The site on this Halobacterial output domain-containing protein, from Halobacteria, poses a mixed chemical problem. Nonpolar helical side chains lie beside a strand and loops bearing hydroxyl and carboxylate groups, so an antibody Fv must cover a greasy surface while compensating the polar groups that it strips of water.

Target sequence: MNSLEPTADVDTADEQLSMAVVDLVARTSDTDPVELEPLYDAIDPDLLDSLPAEAGFTSLEFAYHGYIVTVTATGESVEVTLEDGGGSADESTDTRIDSSP

Starting Fv: VH: QVQLQESGPGLVKPSETLSLTCTVSGFSITSYAVHWVRQAPGKGLEWLGVIMPNGAKIYNTPFTSRLTISVDTSKNQFSLKLSSVTAADTAVYYCARSEGDYIDHWGQGTLVTVSS VL: EIVLTQSPDFQSVTPKEKVTITCRASQSVIDYLHWYQQKPDQSPKLLIKHASESASGIPSRFSGSGSGTDFTLTINSLEAEDAATYYCQQSNNHVLTFGQGTKLEIK

Co-folded model of the target and the binder:
Amino acid sequence: MNSLEPTADVDTADEQLSMAVVDLVARTSDTDPVELEPLYDAIDPDLLDSLPAEAGFTSLEFAYHGYIVTVTATGESVEVTLEDGGGSADESTDTRIDSSP
Amino acid sequence: QVQLQESGPGLVKPSETLSLTCTVSGFSITSYAVHWVRQAPGKGLEWLGVIMPNGAKIYNTPFTSRLTISVDTSKNQFSLKLSSVTAADTAVYYCARSEGDYIDHWGQGTLVTVSS
Amino acid sequence: EIVLTQSPDFQSVTPKEKVTITCRASQSVIDYLHWYQQKPDQSPKLLIKHASESASGIPSRFSGSGSGTDFTLTINSLEAEDAATYYCQQSNNHVLTFGQGTKLEIK
């Protein structure tokens, strides 16, 4: 991706958002998905997959594999975009503020 | 002792960017979520967004295009930028810490007036 | 978003009376419902967390109850210092919302 931010539109009825994020990062970085940093080190995949269905959700931003990942609700689907420069965000292992075992 | 303190200019012109800083002490900023909440004069509390311990951010719907929240761990500071402000953005702005799912500490708040 | 509706908006009360404030959620929040007190010109202060658990240092006259969609804050034997605005807030999801507030005045 030379001049455009990498994006994917995800229909969450058809596809898990966590898988779409991994796939987009893998393609953008020219890396086999199995060779990426584990997603759970950046964000709880269950949070990522459930968040678009939460009432009132619009936007999530987190750092993963050197990118800033932005997830934006667009009606019935979500848009995932990547920006270079995840170095300004703190390292993460869990992003839930209301997690329950 | 847990403390949060908001600071920034009290007056901002319409169409400009409102910038606030929250300086914190008494807790590890990598262990707690910090929220921004505002209150227009005589009105209720309005949640703006959160930055979580891992750096992930969630914004309230009306603000997703105008609001940026951030953290600088070396300065124990959280920041808010709200672009393209109007008189409707006049409010007392609070930063607040949550422990898990409830807010347990609030800053004292800072009034920002948007006026020409 | 999860809408929280408080009742009443305003109440004028006599000291030593029992005061009840309600909060109704537009969908179940289980027990992820919290109450805050805001005195004039002050920041909010946590009173009750998780529907019924008192925060540290809160006088025993304050209590909370409810689950699901219907919640109540009770002040037994109101004191003059309890004149304030009271807010409920839910955290059942990551998009936090507040009730519109209930203002208590002393007669």

All structures and binding outcomes here are computational predictions, not measurements. Numbering is sequential along each chain, and binder residues are labelled VH or VL. Each variant is compared with the baseline, the best design up to that point.

In the starting model, CDR-H2 runs along the target strand, with backbone hydrogen bonds from VH K57 to target E61 and from VH Y59 to target S59. Framework residues VH T61 and T64 rest on target T58, while CDR-L3 meets the neighbouring helix and loop.

## Variant 1: VH A56->F

VH A56->F likely disfavors complex formation strongly. The alanine only grazes target L60, E61 and F62, and with phenylalanine the complex cannot be modelled reliably. The light contact may mark a narrow gap that admits a methyl group but not a ring.

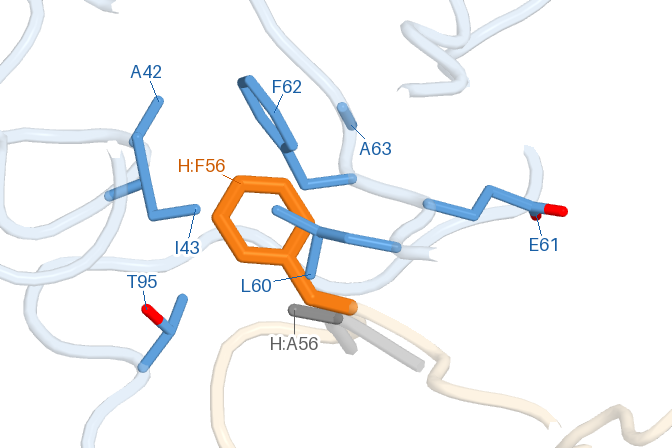
VH A56->F overlaid on the baseline pose near target L60, E61 and F62, with the old side chain gray, the new one orange and target residues blue. The close-ups each come from a single predicted structure, whose polar contacts are dashed; the text goes by what most predictions agree on, which may be fewer bonds.

## Variant 2: VH M52->H

Modelling VH M52->H suggests much poorer binding. The CDR-H2 methionine brushes target L60, whereas the histidine variant finds no dependable placement. A rigid, polar ring may be a poor substitute for a flexible, nonpolar chain beside leucine.

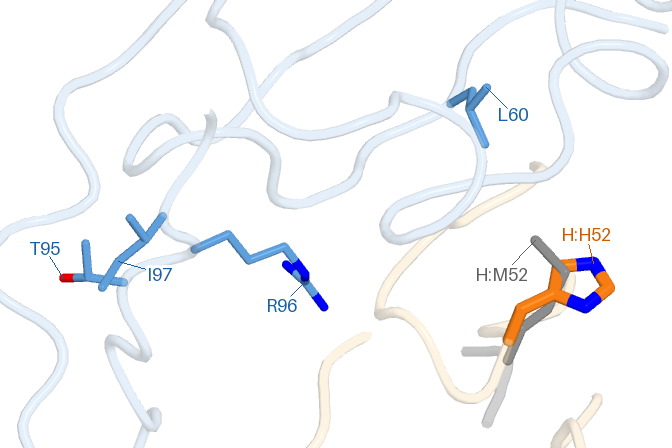
VH M52->H with target L60, T95, R96 and I97.

## Variant 3: VH K57->N

With VH K57->N, predicted engagement of the target wanes sharply. Besides its backbone hydrogen bond, the lysine lies against target E61 and forms a salt bridge with it. Asparagine is shorter and neutral, which plausibly explains why no credible complex emerges.

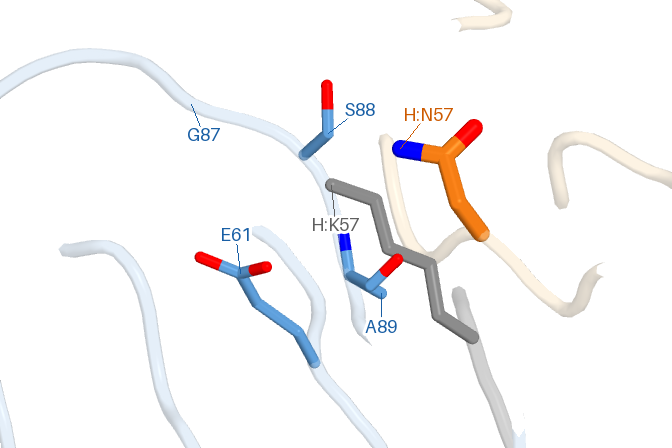
VH K57->N with target E61, G87, S88 and A89.

## Variant 4: VL N93->S

VL N93->S likely favors complex formation by a wide margin, and it becomes the baseline. In CDR-L3, the asparagine leans on target E54 and hydrogen-bonds to the backbone of target A55; serine keeps only the hydrogen bond. The Fv repositions, bringing framework VL I2 against target A55 and taking VL V95 off target F57. The shorter donor may let the light chain settle more comfortably on this loop.

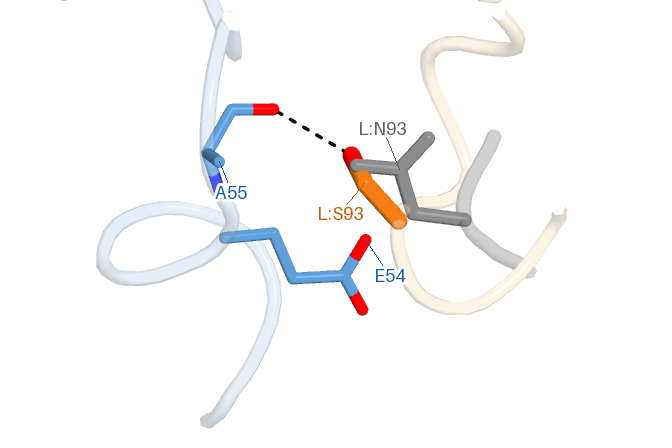
VL N93->S with target E54 and A55.

## Variant 5: VH A56->I / VL S93->K

VH A56->I / VL S93->K is predicted to give far weaker binding. In the baseline, the alanine skims target I43, L60, E61 and F62, and the serine bonds to the target A55 backbone. The variant has no trustworthy bound arrangement. Both swaps add bulk, and their effects cannot be separated.

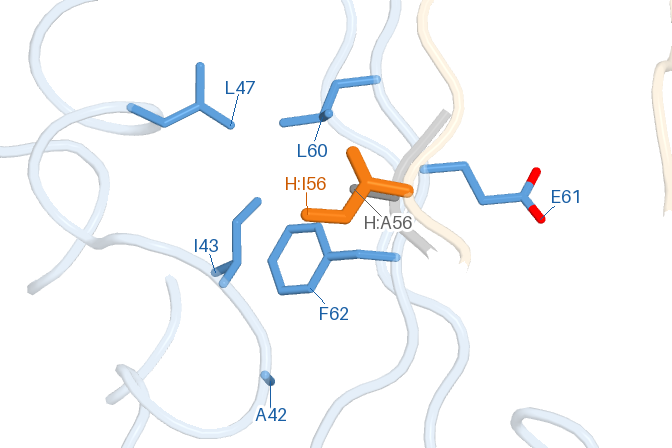
VH A56->I with target I43, L47, L60, E61 and F62.

## Variant 6: VH A56->H

For VH A56->H, computed engagement falls steeply. The alanine's glancing contacts with target I43 and the strand give way to an unresolved complex. Since polar histidine fares like nonpolar phenylalanine, size seems a likelier cause than polarity.

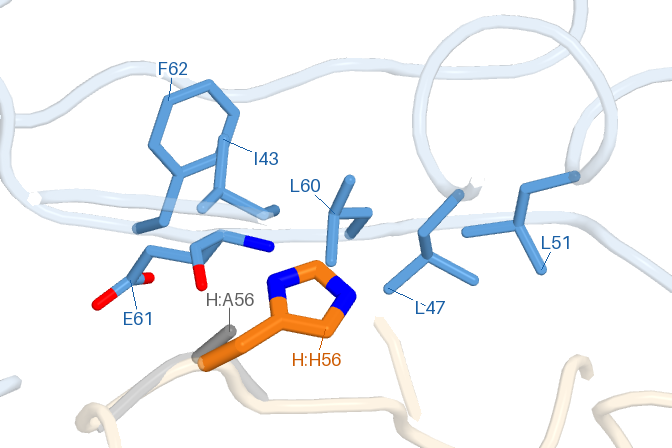
VH A56->H overlaid on the baseline pose near target I43, L60, E61 and F62.

## Variant 7: VH K57->Y

VH K57->Y is predicted to hinder complex formation severely. Tyrosine offers reach and packing surface but cannot reproduce the lysine's salt bridge to target E61, and no reliable pose results. Together with the asparagine result, this points to a need for positive charge.

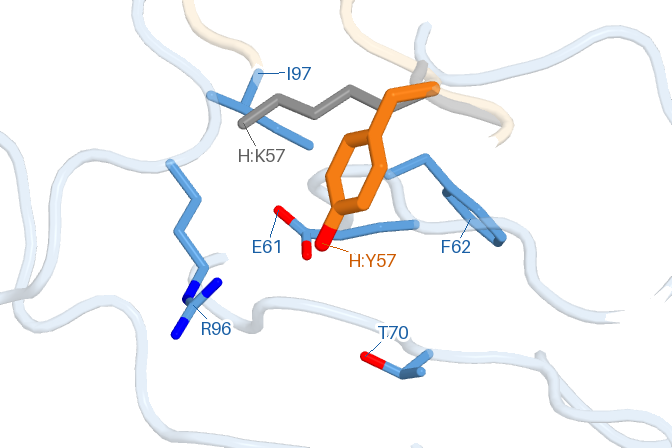
VH K57->Y overlaid on the baseline pose near target E61, F62 and T70.

## Variant 8: VH A56->T / VL H94->F

Modelling VH A56->T / VL H94->F indicates much poorer binding, with no well-defined complex. The histidine sits against target L47, L51 and E54, and hydrogen-bonds to that glutamate through both backbone and side chain. Phenylalanine could suit the leucines but lacks a polar ring atom. Threonine meanwhile adds a branch where alanine just reaches the target strand, so either swap could be responsible.

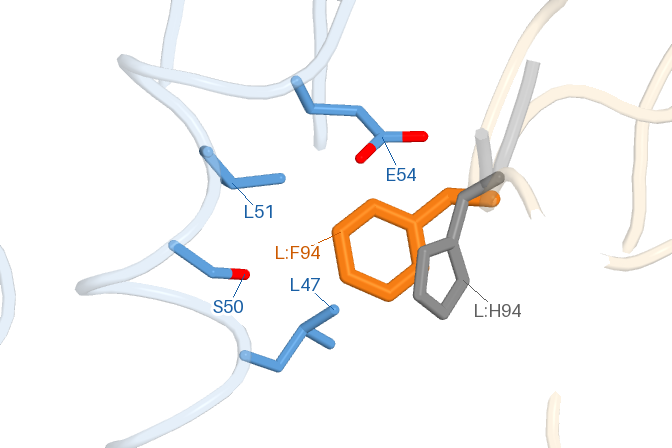
VL H94->F with target L47, S50, L51 and E54.

## Variant 9: VH A56->T / VH I58->L

With VH A56->T / VH I58->L, expected engagement drops greatly. The baseline isoleucine contacts target L51 and the alanine lies near target I43 and the strand, but the variant cannot be placed with confidence. Crowding at VH 56 would fit the earlier results, although this pair does not isolate it.

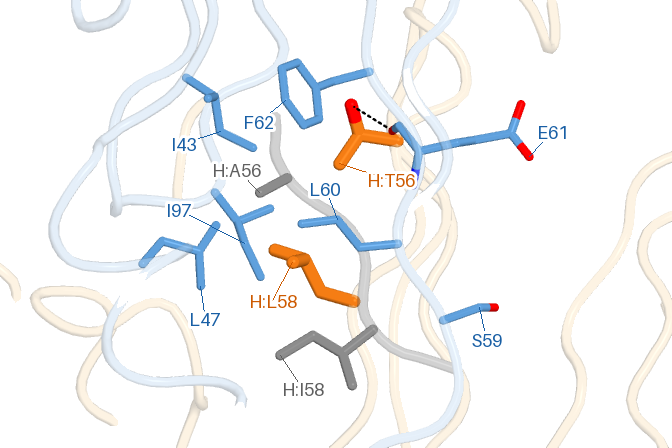
VH A56->T / VH I58->L with target I43, L47, L60 and F62.

## Variant 10: VL S93->V

VL S93->V likely leaves complex formation about unchanged, and serine stays in the baseline. The pose adjusts, and the hydrogen bond to the target A55 backbone is exchanged for packing against target E54. That bond therefore appears replaceable, at least by a compact side chain with a contact of its own.

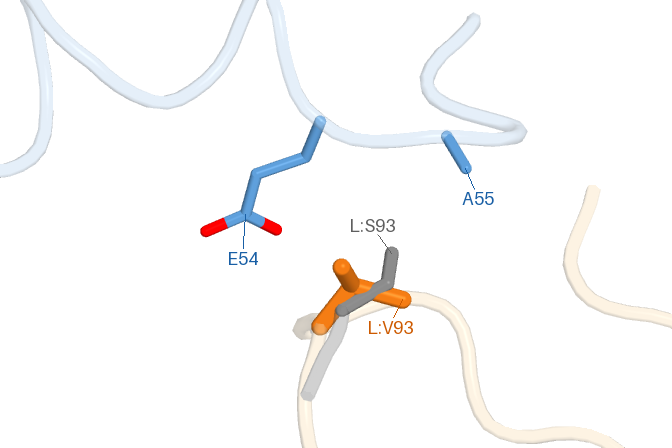
VL S93->V with target E54 and A55.

## Variant 11: VH G55->Y / VH K57->S

The calculation for VH G55->Y / VH K57->S predicts far poorer binding. Both original residues meet target E61, the glycine marginally and the lysine through its salt bridge, and no convincing complex survives their replacement. Loss of the charge could suffice, but replacing glycine may also strain CDR-H2.

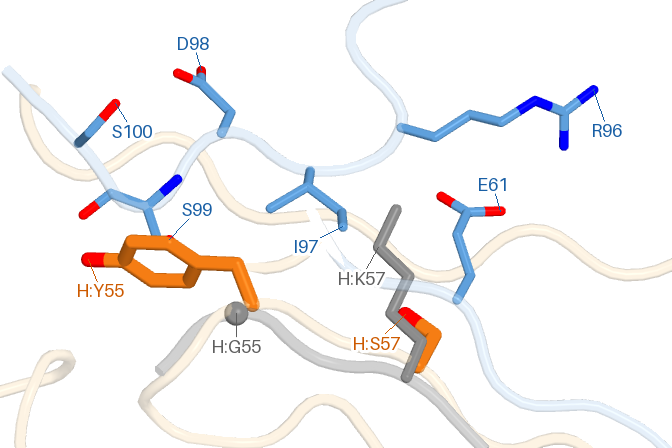
VH G55->Y / VH K57->S overlaid on the baseline pose near target E61, R96 and I97.

## Variant 12: VL V95->P

With VL V95->P, modelled engagement declines drastically. The valine rests against target G56, while the proline variant has no dependable bound geometry. Proline restricts the backbone and removes an amide hydrogen, which may distort CDR-L3 next to VL H94.

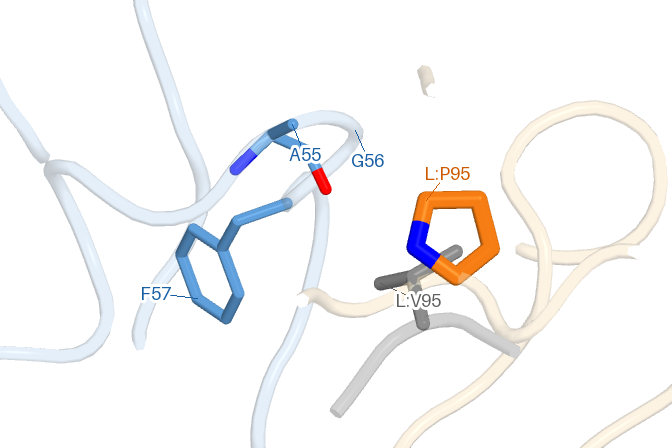
VL V95->P overlaid on the baseline pose near target A55, G56 and F57.

## Variant 13: VL V95->I

VL V95->I likely disfavors complex formation. Isoleucine retains the valine's contact with target G56 and also reaches target F57, so the contacts alone do not explain the loss. The accompanying movement of the Fv may cost more than the extra packing returns.

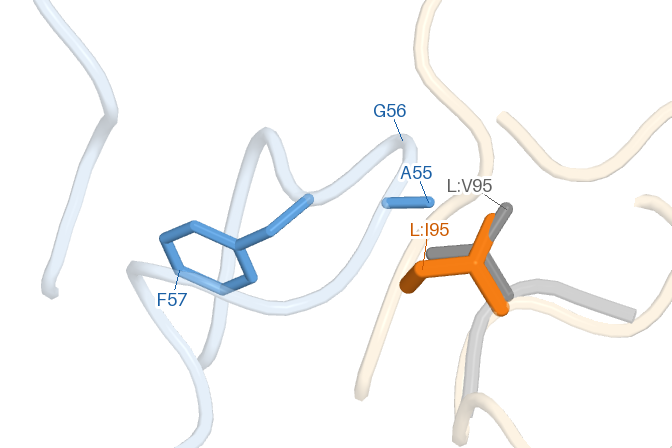
VL V95->I with target A55, G56 and F57.

## Variant 14: VH I29->L / VH N54->K

Modelling VH I29->L / VH N54->K suggests better binding, and both swaps enter the baseline. The asparagine only skirts target A42, I43 and D44, whereas lysine hydrogen-bonds to the target Y40 backbone and lies across target A42. VH A56 also closes onto target I43. Neither residue at VH 29, in CDR-H1, makes lasting target contact. A long, cationic chain near an acidic stretch is thus the likelier contributor, but neither swap is tested alone.

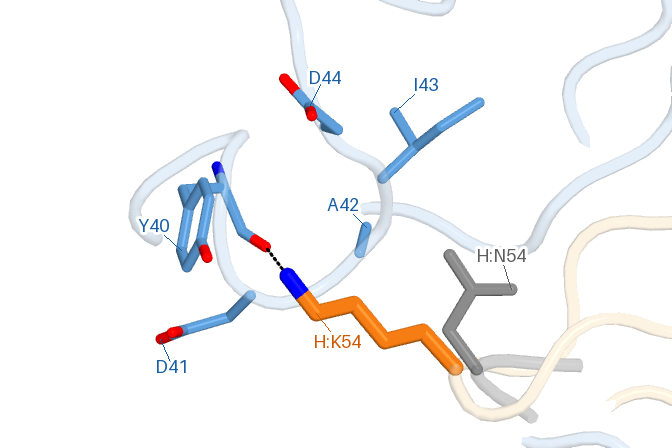
VH N54->K with target Y40, D41, A42, I43 and D44.

## Variant 15: VH Y59->R

With VH Y59->R, predicted engagement intensifies, and the swap is carried forward. As the pose shifts, the tyrosine's backbone pairing with target S59 gives way to a different hydrogen bond from arginine to the same serine. Added positive charge may also suit the acidic target, although the arginine forms no modelled salt bridge.

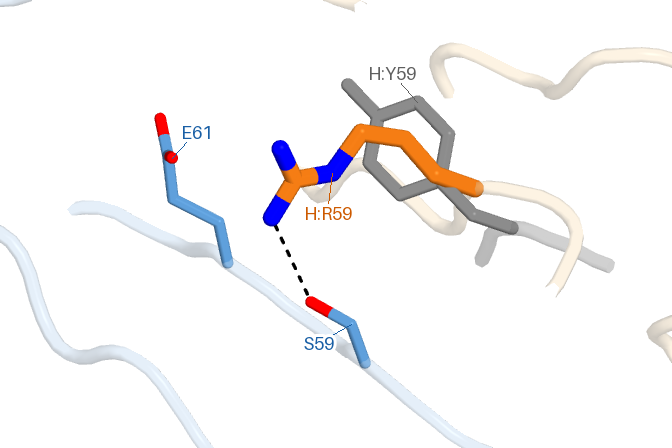
VH Y59->R with target S59 and E61.

## Variant 16: VH I58->L

VH I58->L is expected to leave complex formation essentially unaffected, so the baseline keeps isoleucine. Packing moves from target L51 to target F57, the Fv reorients, and VH R59 loses its hydrogen bond to target S59. This tolerance implicates the threonine in variant 9, though the baseline has since changed.

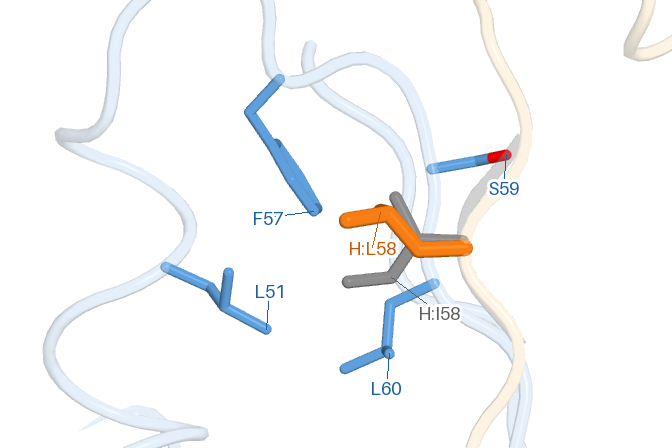
VH I58->L with target L51, F57, S59 and L60.

## Variant 17: VL S93->Y

Evaluating VL S93->Y predicts poorer binding. In an altered pose, tyrosine covers target E54 and A55 but gives up the serine's hydrogen bond to the latter's backbone. Valine loses that bond without penalty, so the ring's bulk is the more plausible cause.

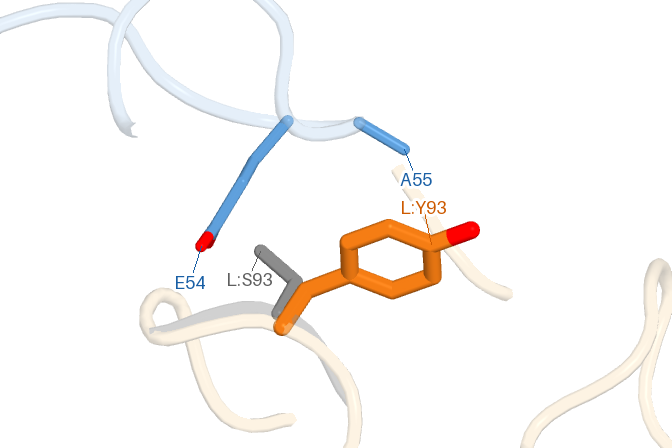
VL S93->Y with target E54 and A55.

## Final design and site preferences

The best design carries VH I29->L / VH N54->K / VH Y59->R / VL N93->S. Its predicted binding is far better than that of the starting Fv, and its interface is modelled with confidence.

Final Fv: VH: QVQLQESGPGLVKPSETLSLTCTVSGFSLTSYAVHWVRQAPGKGLEWLGVIMPKGAKIRNTPFTSRLTISVDTSKNQFSLKLSSVTAADTAVYYCARSEGDYIDHWGQGTLVTVSS VL: EIVLTQSPDFQSVTPKEKVTITCRASQSVIDYLHWYQQKPDQSPKLLIKHASESASGIPSRFSGSGSGTDFTLTINSLEAEDAATYYCQQSNSHVLTFGQGTKLEIK

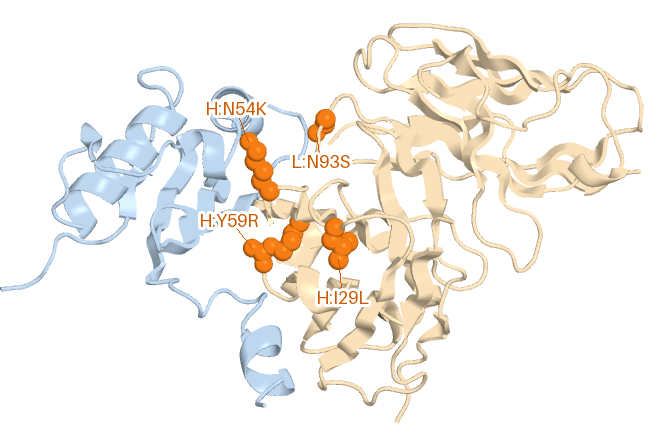
The final complex, with the target pale blue, the binder pale orange and side chains that differ from the start as orange spheres.

The predictions favor an interface carried by CDR-H2 and CDR-L3. In CDR-H2 they favor long, basic side chains: VH K57 paired with target E61, VH R59 at target S59, and probably VH K54 at the target Y40 backbone. Nonpolar residues complete this loop's contacts, with VH M52 on target L47 and either isoleucine or leucine at VH 58. Framework residues VH T61, VH T64 and VL I2 add contacts whose importance is untested.

In CDR-L3, the favored designs keep VL H94, which spans the target leucines and target E54, and valine at VL 95 against target G56. Serine or valine is preferred to asparagine or tyrosine at VL 93. The predictions argue against enlarging VH A56, neutralizing VH K57, placing histidine at VH 52, and putting proline or isoleucine at VL 95.